# Antibody Fv designs against periplasmic mercury ion-binding protein

Target, periplasmic mercury ion-binding protein: MSHEKTVLRWASVLSLLTAPTWASIQTVMLSVSSMNCPVCPITVKKALNKVPGVSKTNMNFEKRQAIVTFDDAKTSVDALTRATRDAGYPSVLAGSRNE

Starting Fv, numbered sequentially along each chain: VH: QVQLQQPGADLVRPGVSVKLSCKASGYTFTGRFMNWVKQRPGQGLEWIGMIFPDNGNTRLSQKFKDKATLTVDKSSSTAYMQLSSPTSEDSAVYYCARPSDDGLWFDYWGQGTLVTVSA VL: DIVLTQSPASLTVSLGQRATISCRASKSVYDGKDDELEWYQQKPGQPPKLLIYRASTLESGIPARFSGSGSRTDFTLTINPVEADDVATYYCQQGEDVPLTFGGGTKLEIK

All structures and effects on binding reported here came from computational prediction, not from laboratory measurement.

## The target's S55–N60 strand and the helix beyond it

Light K33N was predicted to stabilize the complex. In CDR-L1, the lysine had hydrogen-bonded to the backbone of target N49 and V54 and rested against N49, V54 and S55. The asparagine instead bonded to the backbone of target S55 and T57 and lay against K56. A short, neutral amide may suit this lysine-bearing strand better than a long positive side chain. The mutant replaced the starting design as the reference, the best design so far, on which subsequent swaps were made.

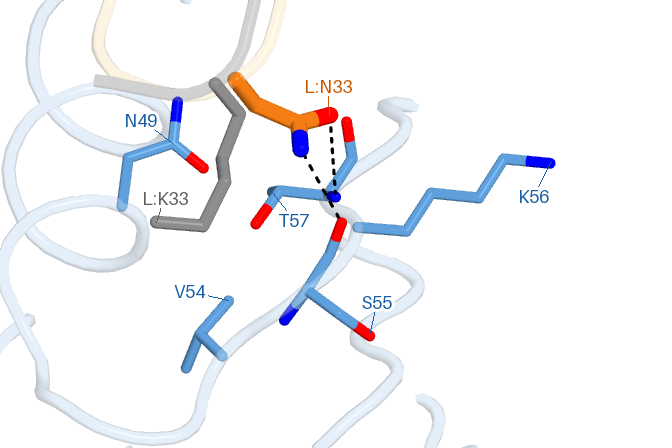
Light K33N is shown with target N49, V54, S55, K56 and T57, the old side chain in gray, the new one in orange and the target residues in blue. The close-ups each come from a single predicted structure, whose polar contacts are dashed; the text counts only contacts that most of the models share.

With heavy N57T + D101M, predicted affinity was much lower. In CDR-H2, threonine preserved the hydrogen bond to the backbone of target N36. In CDR-H3, methionine retained the main-chain bond to target F61 but could not reproduce the aspartate's side-chain bonds to the backbone of F61 and E62. Neighboring heavy D102 also lost its bonds to target N58 and M59. These losses pointed toward D101M, although the swaps were not tested separately.

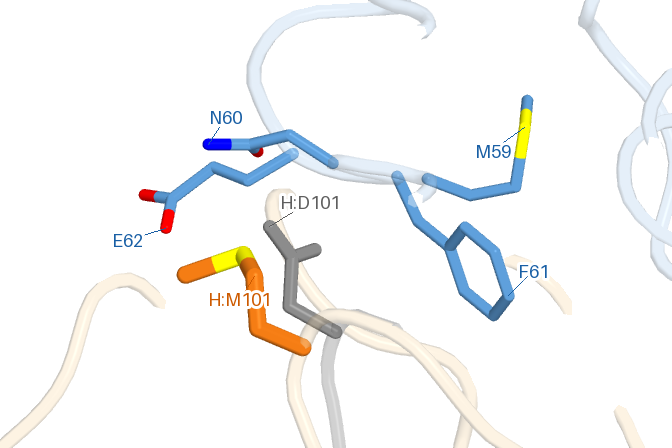
Heavy D101M is shown with target M59, N60, F61 and E62.

Heavy G31S + N55T came out behind in the prediction. Serine in CDR-H1 pressed against target E62, which the glycine had only grazed, and threonine in CDR-H2 kept the bond to the target N36 backbone while fitting more closely against that residue. However, the salt bridge from heavy R32 to target E62 disappeared. The added contact may not have repaid the loss of that charge pair, and the reference stood.

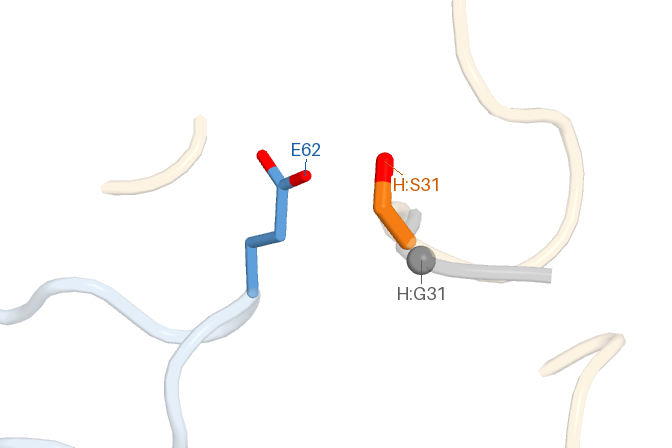
Heavy G31S is shown with target E62.

Computed binding went down with heavy D102E. The CDR-H3 aspartate had lain against target N58 and M59, hydrogen-bonding to the former and to the backbone of the latter. Glutamate made only marginal contact with M59. Because the charge was unchanged, the likely problem was geometry: an extra methylene can carry the carboxylate beyond the position its partners require.

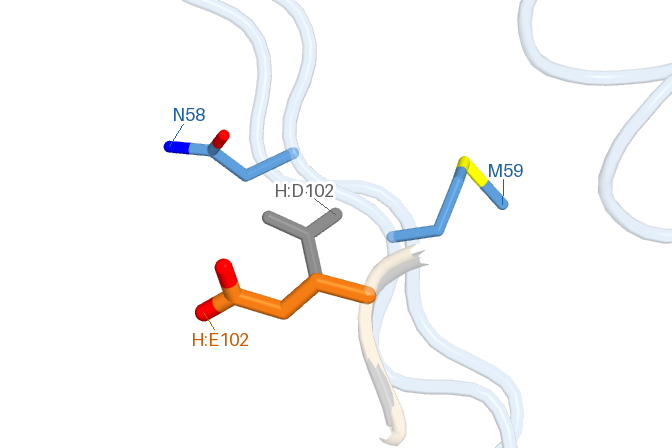
Heavy D102E is shown with target N58 and M59.

Heavy D102I was predicted to destabilize the complex severely. Isoleucine, with no polar side-chain group, gave up the aspartate's bonds to the strand and merely brushed target M59 and F61. Heavy D101 also lost its close fit against target N60, F61 and E62. Together with the glutamate result, this suggested that a short polar residue at heavy 102 helped seat the adjoining part of the loop.

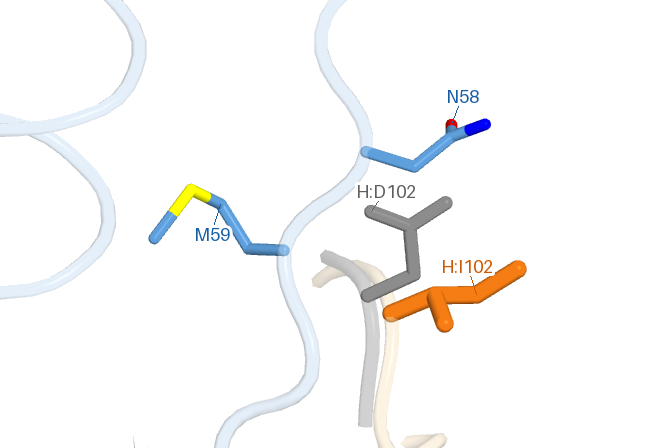
Heavy D102I is shown with target N58 and M59.

## The K45 helix, the adjoining strand and the P38 loop

The modelled interaction became much weaker with light D31W + E36S. In the reference, both CDR-L1 carboxylates formed salt bridges with target K45, and light D31 also hydrogen-bonded to target N49. The mutant could not be placed reliably on the target, so its contacts were unknown. Removing negative charge around K45 while adding a bulky indole was a plausible cause, but the effect could not be divided between the swaps.

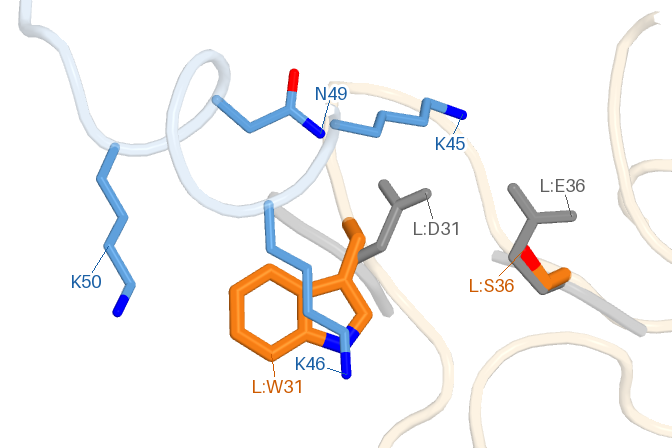
Light D31W + E36S, superimposed on the reference pose, is shown with target K45, K46, N49 and K50.

For light N33R, predicted affinity was lower. Arginine abandoned the asparagine's bonds to the backbone of target S55 and T57 and behaved much like the original lysine, bonding to the V54 backbone and leaning on N49 and S55. Light D31 sat less closely against target K45, while heavy T28 gained a hydrogen bond to target E62. Both long, positive residues had now trailed asparagine, supporting a preference for a compact amide that engaged the strand.

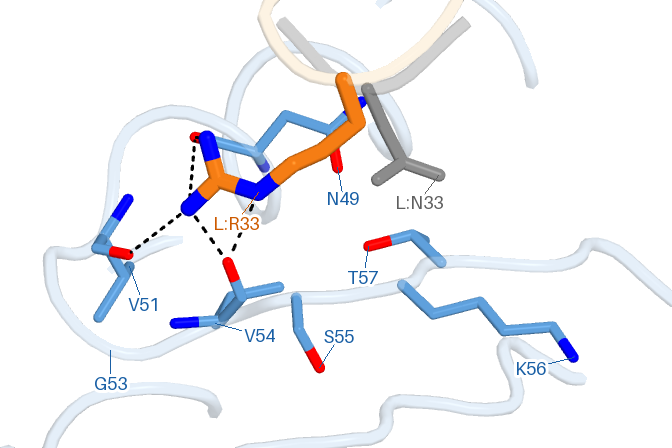
Light N33R is shown with target N49, V51, G53, V54, S55, K56 and T57.

Heavy F33E fell far behind in the prediction. The CDR-H1 phenylalanine had covered a largely nonpolar patch formed by target C37, P38, P41 and F61. No dependable binding arrangement emerged for the glutamate mutant. Burying a carboxylate there would probably strip away its water without supplying a compensating charge.

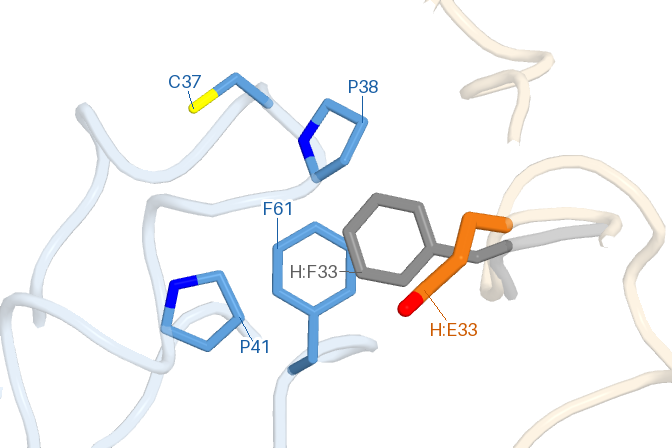
Heavy F33E, superimposed on the reference pose, is shown with target C37, P38, P41 and F61.

Computed binding dropped sharply with light R54Y. The CDR-L2 arginine had sat near target K45, an apparently unfavorable pairing of positive charges, and tyrosine replaced this with a hydrogen bond. Heavy D102 gained a salt bridge to K45, and light E96 a backbone bond to target K46. However, light D34 lost its salt bridge to K45, light D31 its close fit against that lysine, and light N33 its bond to the target S55 backbone. The arginine may have helped organize the acidic CDR-L1 loop, a role worth more than relief of the repulsion.

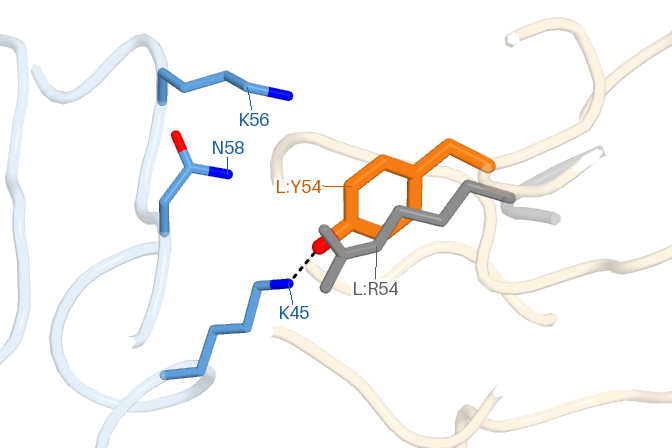
Light R54Y is shown with target K45, K56 and N58.

## The heavy-chain loops around P38, F61 and R64

Heavy D54E left predicted affinity essentially unchanged. In the reference, this CDR-H2 aspartate was only just in contact with target R64, whereas the longer glutamate formed a salt bridge. Such a pair may bring little net gain when water competes for both charges. The swap was not carried forward.

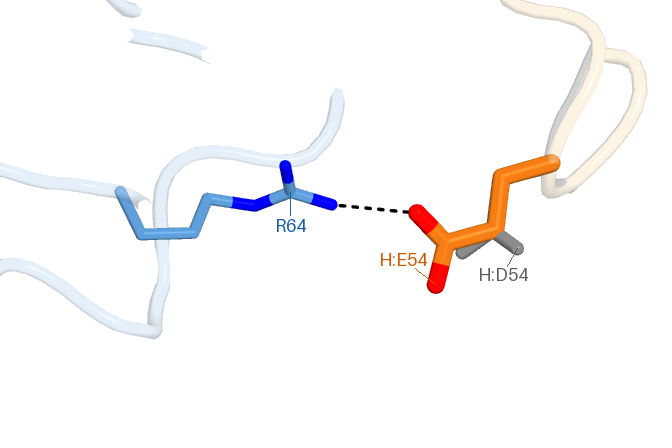
Heavy D54E is shown with target R64.

Heavy D101R + D102E was predicted to destabilize the complex strongly. Arginine kept the main-chain bond to target F61 and contact with N60 and E62, but lacked the aspartate's side-chain bonds to the target backbone. Glutamate again failed to grip target N58 and M59. The decline exceeded that for D102E alone, suggesting a further cost from D101R, even though it removed a negative charge beside target E62.

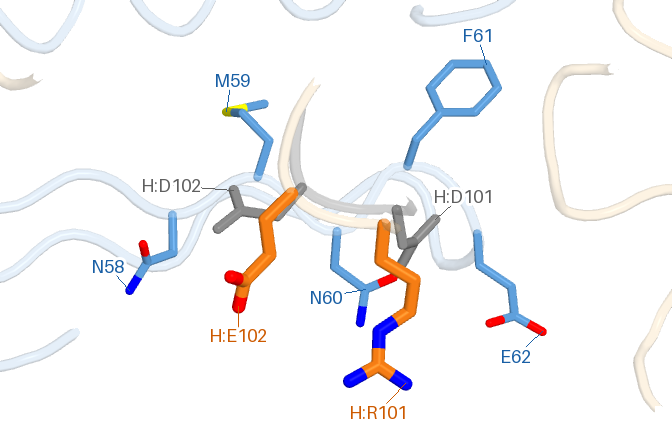
Heavy D101R + D102E is shown with target N58, M59, N60, F61 and E62.

With heavy F33G + light V98S, the modelled interaction weakened greatly. Glycine made no consistent contact with the patch around target P38 and F61, and serine in CDR-L3 scarcely reached target V39, against which the valine had rested. Heavy R59 picked up contact with V39, but heavy R32 lost its salt bridge to target E62 and heavy D101 no longer lay against E62. Both swaps removed nonpolar surface, and either could have contributed.

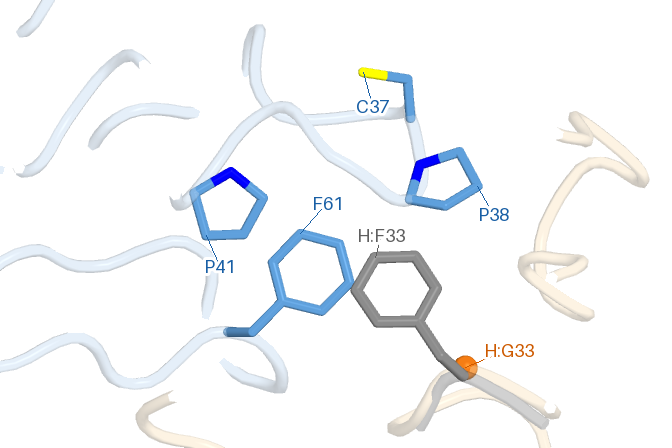
Heavy F33G is shown with target C37, P38, P41 and F61.

Predicted affinity was much lower for heavy D101Y. Tyrosine retained the main-chain bond to target F61 and contact with N60, but the side-chain bonds to the F61 and E62 backbone vanished, as did the hold of heavy D102 on target N58 and M59. This single swap showed the importance of position 101 directly. A small carboxylate can accept hydrogen bonds from exposed backbone amides at the start of a helix, which could explain why methionine, arginine and tyrosine all accompanied large declines.

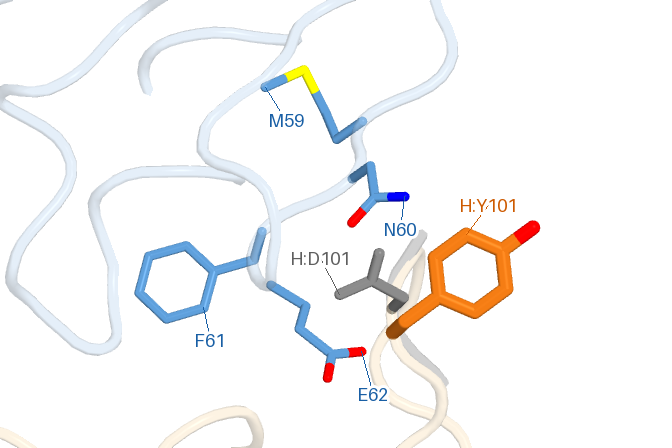
Heavy D101Y is shown with target M59, N60, F61 and E62.

Computed binding stayed about level with heavy F52Y. The CDR-H2 ring remained against target N36, F61 and R64, and the new hydroxyl hydrogen-bonded to R64. Light E96 also gained a backbone bond to target K46. As with heavy D54E, an added polar link to R64 brought no clear benefit, and the reference kept its phenylalanine.

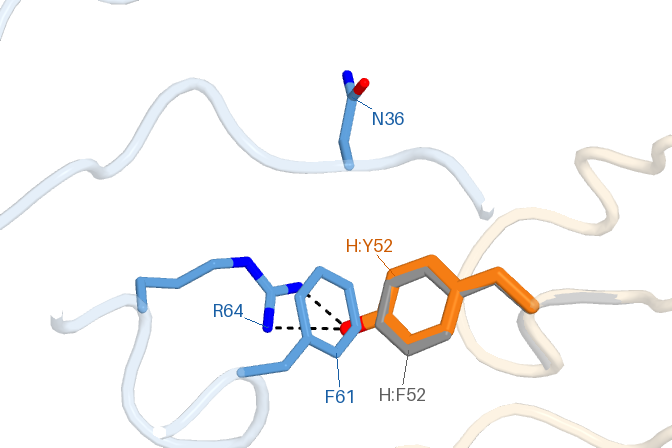
Heavy F52Y is shown with target N36, F61 and R64.

Heavy F33W + R59M came out far behind in the prediction. Both original residues had contacted target P38, from CDR-H1 and CDR-H2 respectively, and the mutant's position on the target was too uncertain to assign new contacts. Tryptophan may have been too large for the space between target P38 and F61, but the loss of the arginine could also have mattered.

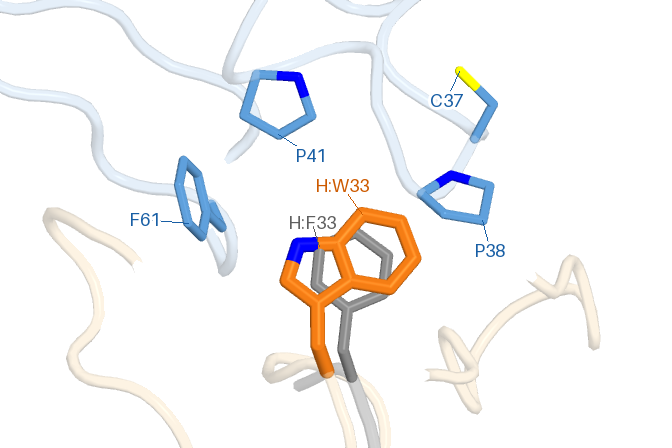
Heavy F33W is shown with target C37, P38, P41 and F61.

## CDR-H1, CDR-L1 and their neighbors

Heavy G31D + light D31W made the modelled interaction far weaker. The heavy-chain swap put an acid where glycine had skirted target F61 and E62, risking repulsion from the latter. The light-chain swap removed the aspartate that engaged target K45 and N49. No trustworthy pose was obtained. Both mutants containing light D31W behaved this way, which cast suspicion on that swap without isolating it.

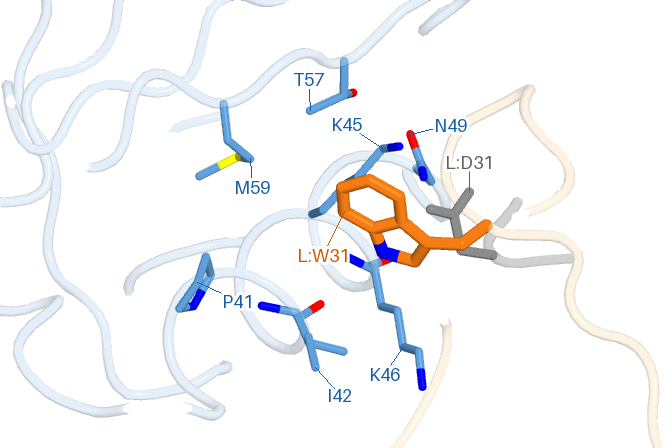
Light D31W, superimposed on the reference pose, is shown with target P41, I42, K45, K46, N49, T57 and M59.

With heavy F33V + N57Q, computed binding went up. Valine kept contact with target P38 and F61 but relinquished C37 and P41. Glutamine lost the asparagine's bond to the target N36 backbone and only skimmed N36, C37 and P38. Around them, heavy F52 gained contact with target P38 as heavy R59 lost it, heavy R32 settled against target E62, and light E96 gained a backbone bond to target K46. A smaller nonpolar residue at heavy 33 may have let its neighbors seat better, but the contacts did not fully explain the gain, and neither swap could be credited alone. This mutant became the reference.

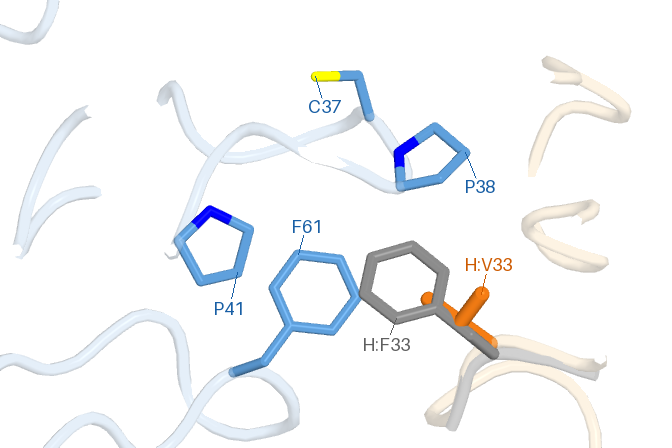
Heavy F33V is shown with target C37, P38, P41 and F61.

Heavy R32G + light G32K was predicted to destabilize the complex relative to the new reference. Glycine in CDR-H1 forfeited the salt bridge to target E62. Lysine in CDR-L1 replaced a glancing contact with bonds to the backbone of target N49 and V54, resting on these residues and S55 much as light K33 once had. Light D97 gained a salt bridge to target K46, and light D31 moved against N49. However, D31 lost its salt bridge and close contact with target K45, and heavy D101 lost its side-chain bond to the target F61 backbone. The losses apparently outweighed the gains, and neither swap was kept.

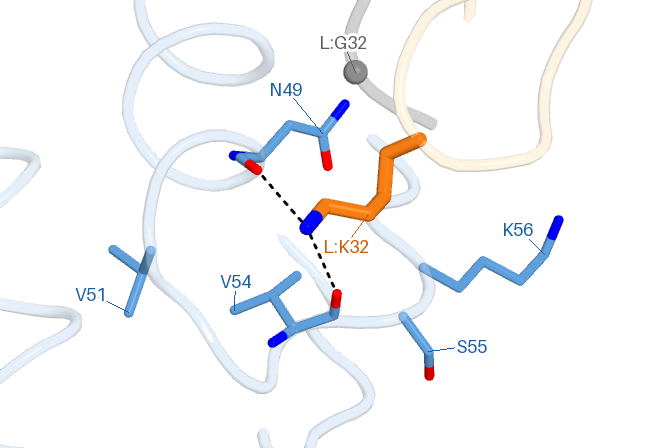
Light G32K is shown with target N49, V51, V54, S55 and K56.

## The resulting interface and the target's preferences

The best design combined light K33N with heavy F33V + N57Q. Its predicted affinity was much higher than that of the starting Fv, and its interface was modelled with confidence.

Final sequence: VH: QVQLQQPGADLVRPGVSVKLSCKASGYTFTGRVMNWVKQRPGQGLEWIGMIFPDNGQTRLSQKFKDKATLTVDKSSSTAYMQLSSPTSEDSAVYYCARPSDDGLWFDYWGQGTLVTVSA VL: DIVLTQSPASLTVSLGQRATISCRASKSVYDGNDDELEWYQQKPGQPPKLLIYRASTLESGIPARFSGSGSRTDFTLTINPVEADDVATYYCQQGEDVPLTFGGGTKLEIK

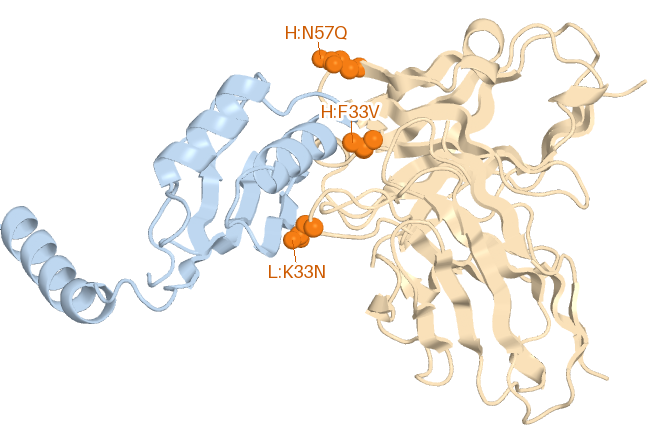
The whole final complex is shown with the target in pale blue, the Fv in pale orange and the side chains that differ from the start as orange spheres.

The predictions favored short polar side chains along the target's strand and the start of the following helix. Light N33 engaged the backbone of target S55 and T57, heavy D102 held N58 and M59, and heavy D101 bonded to the backbone of F61 and E62. Every longer or bulkier replacement tried at these positions was in a design predicted to bind less well.

Around target P38 and F61, the predictions favored a nonpolar residue of moderate size at heavy 33, with valine alongside heavy Q57 in the best design, and an aromatic ring at heavy 52. Heavy M50, heavy L104 and light V98 covered target P38, I42 and V39, respectively, though none was tested alone. The favored designs also paired target K45 with light D31, D34 and E36, target K46 with light E96, and target E62 with heavy R32.

The predictions argued against an acid at heavy 33 and, less directly, against glycine or tryptophan there or tryptophan at light 31. Extra polar bonds to target R64 offered no clear gain. Heavy D101 and light R54 were best left in place despite nearby like charges, since removing an apparent repulsion was predicted to cost more than it returned when the surrounding bonds were disturbed.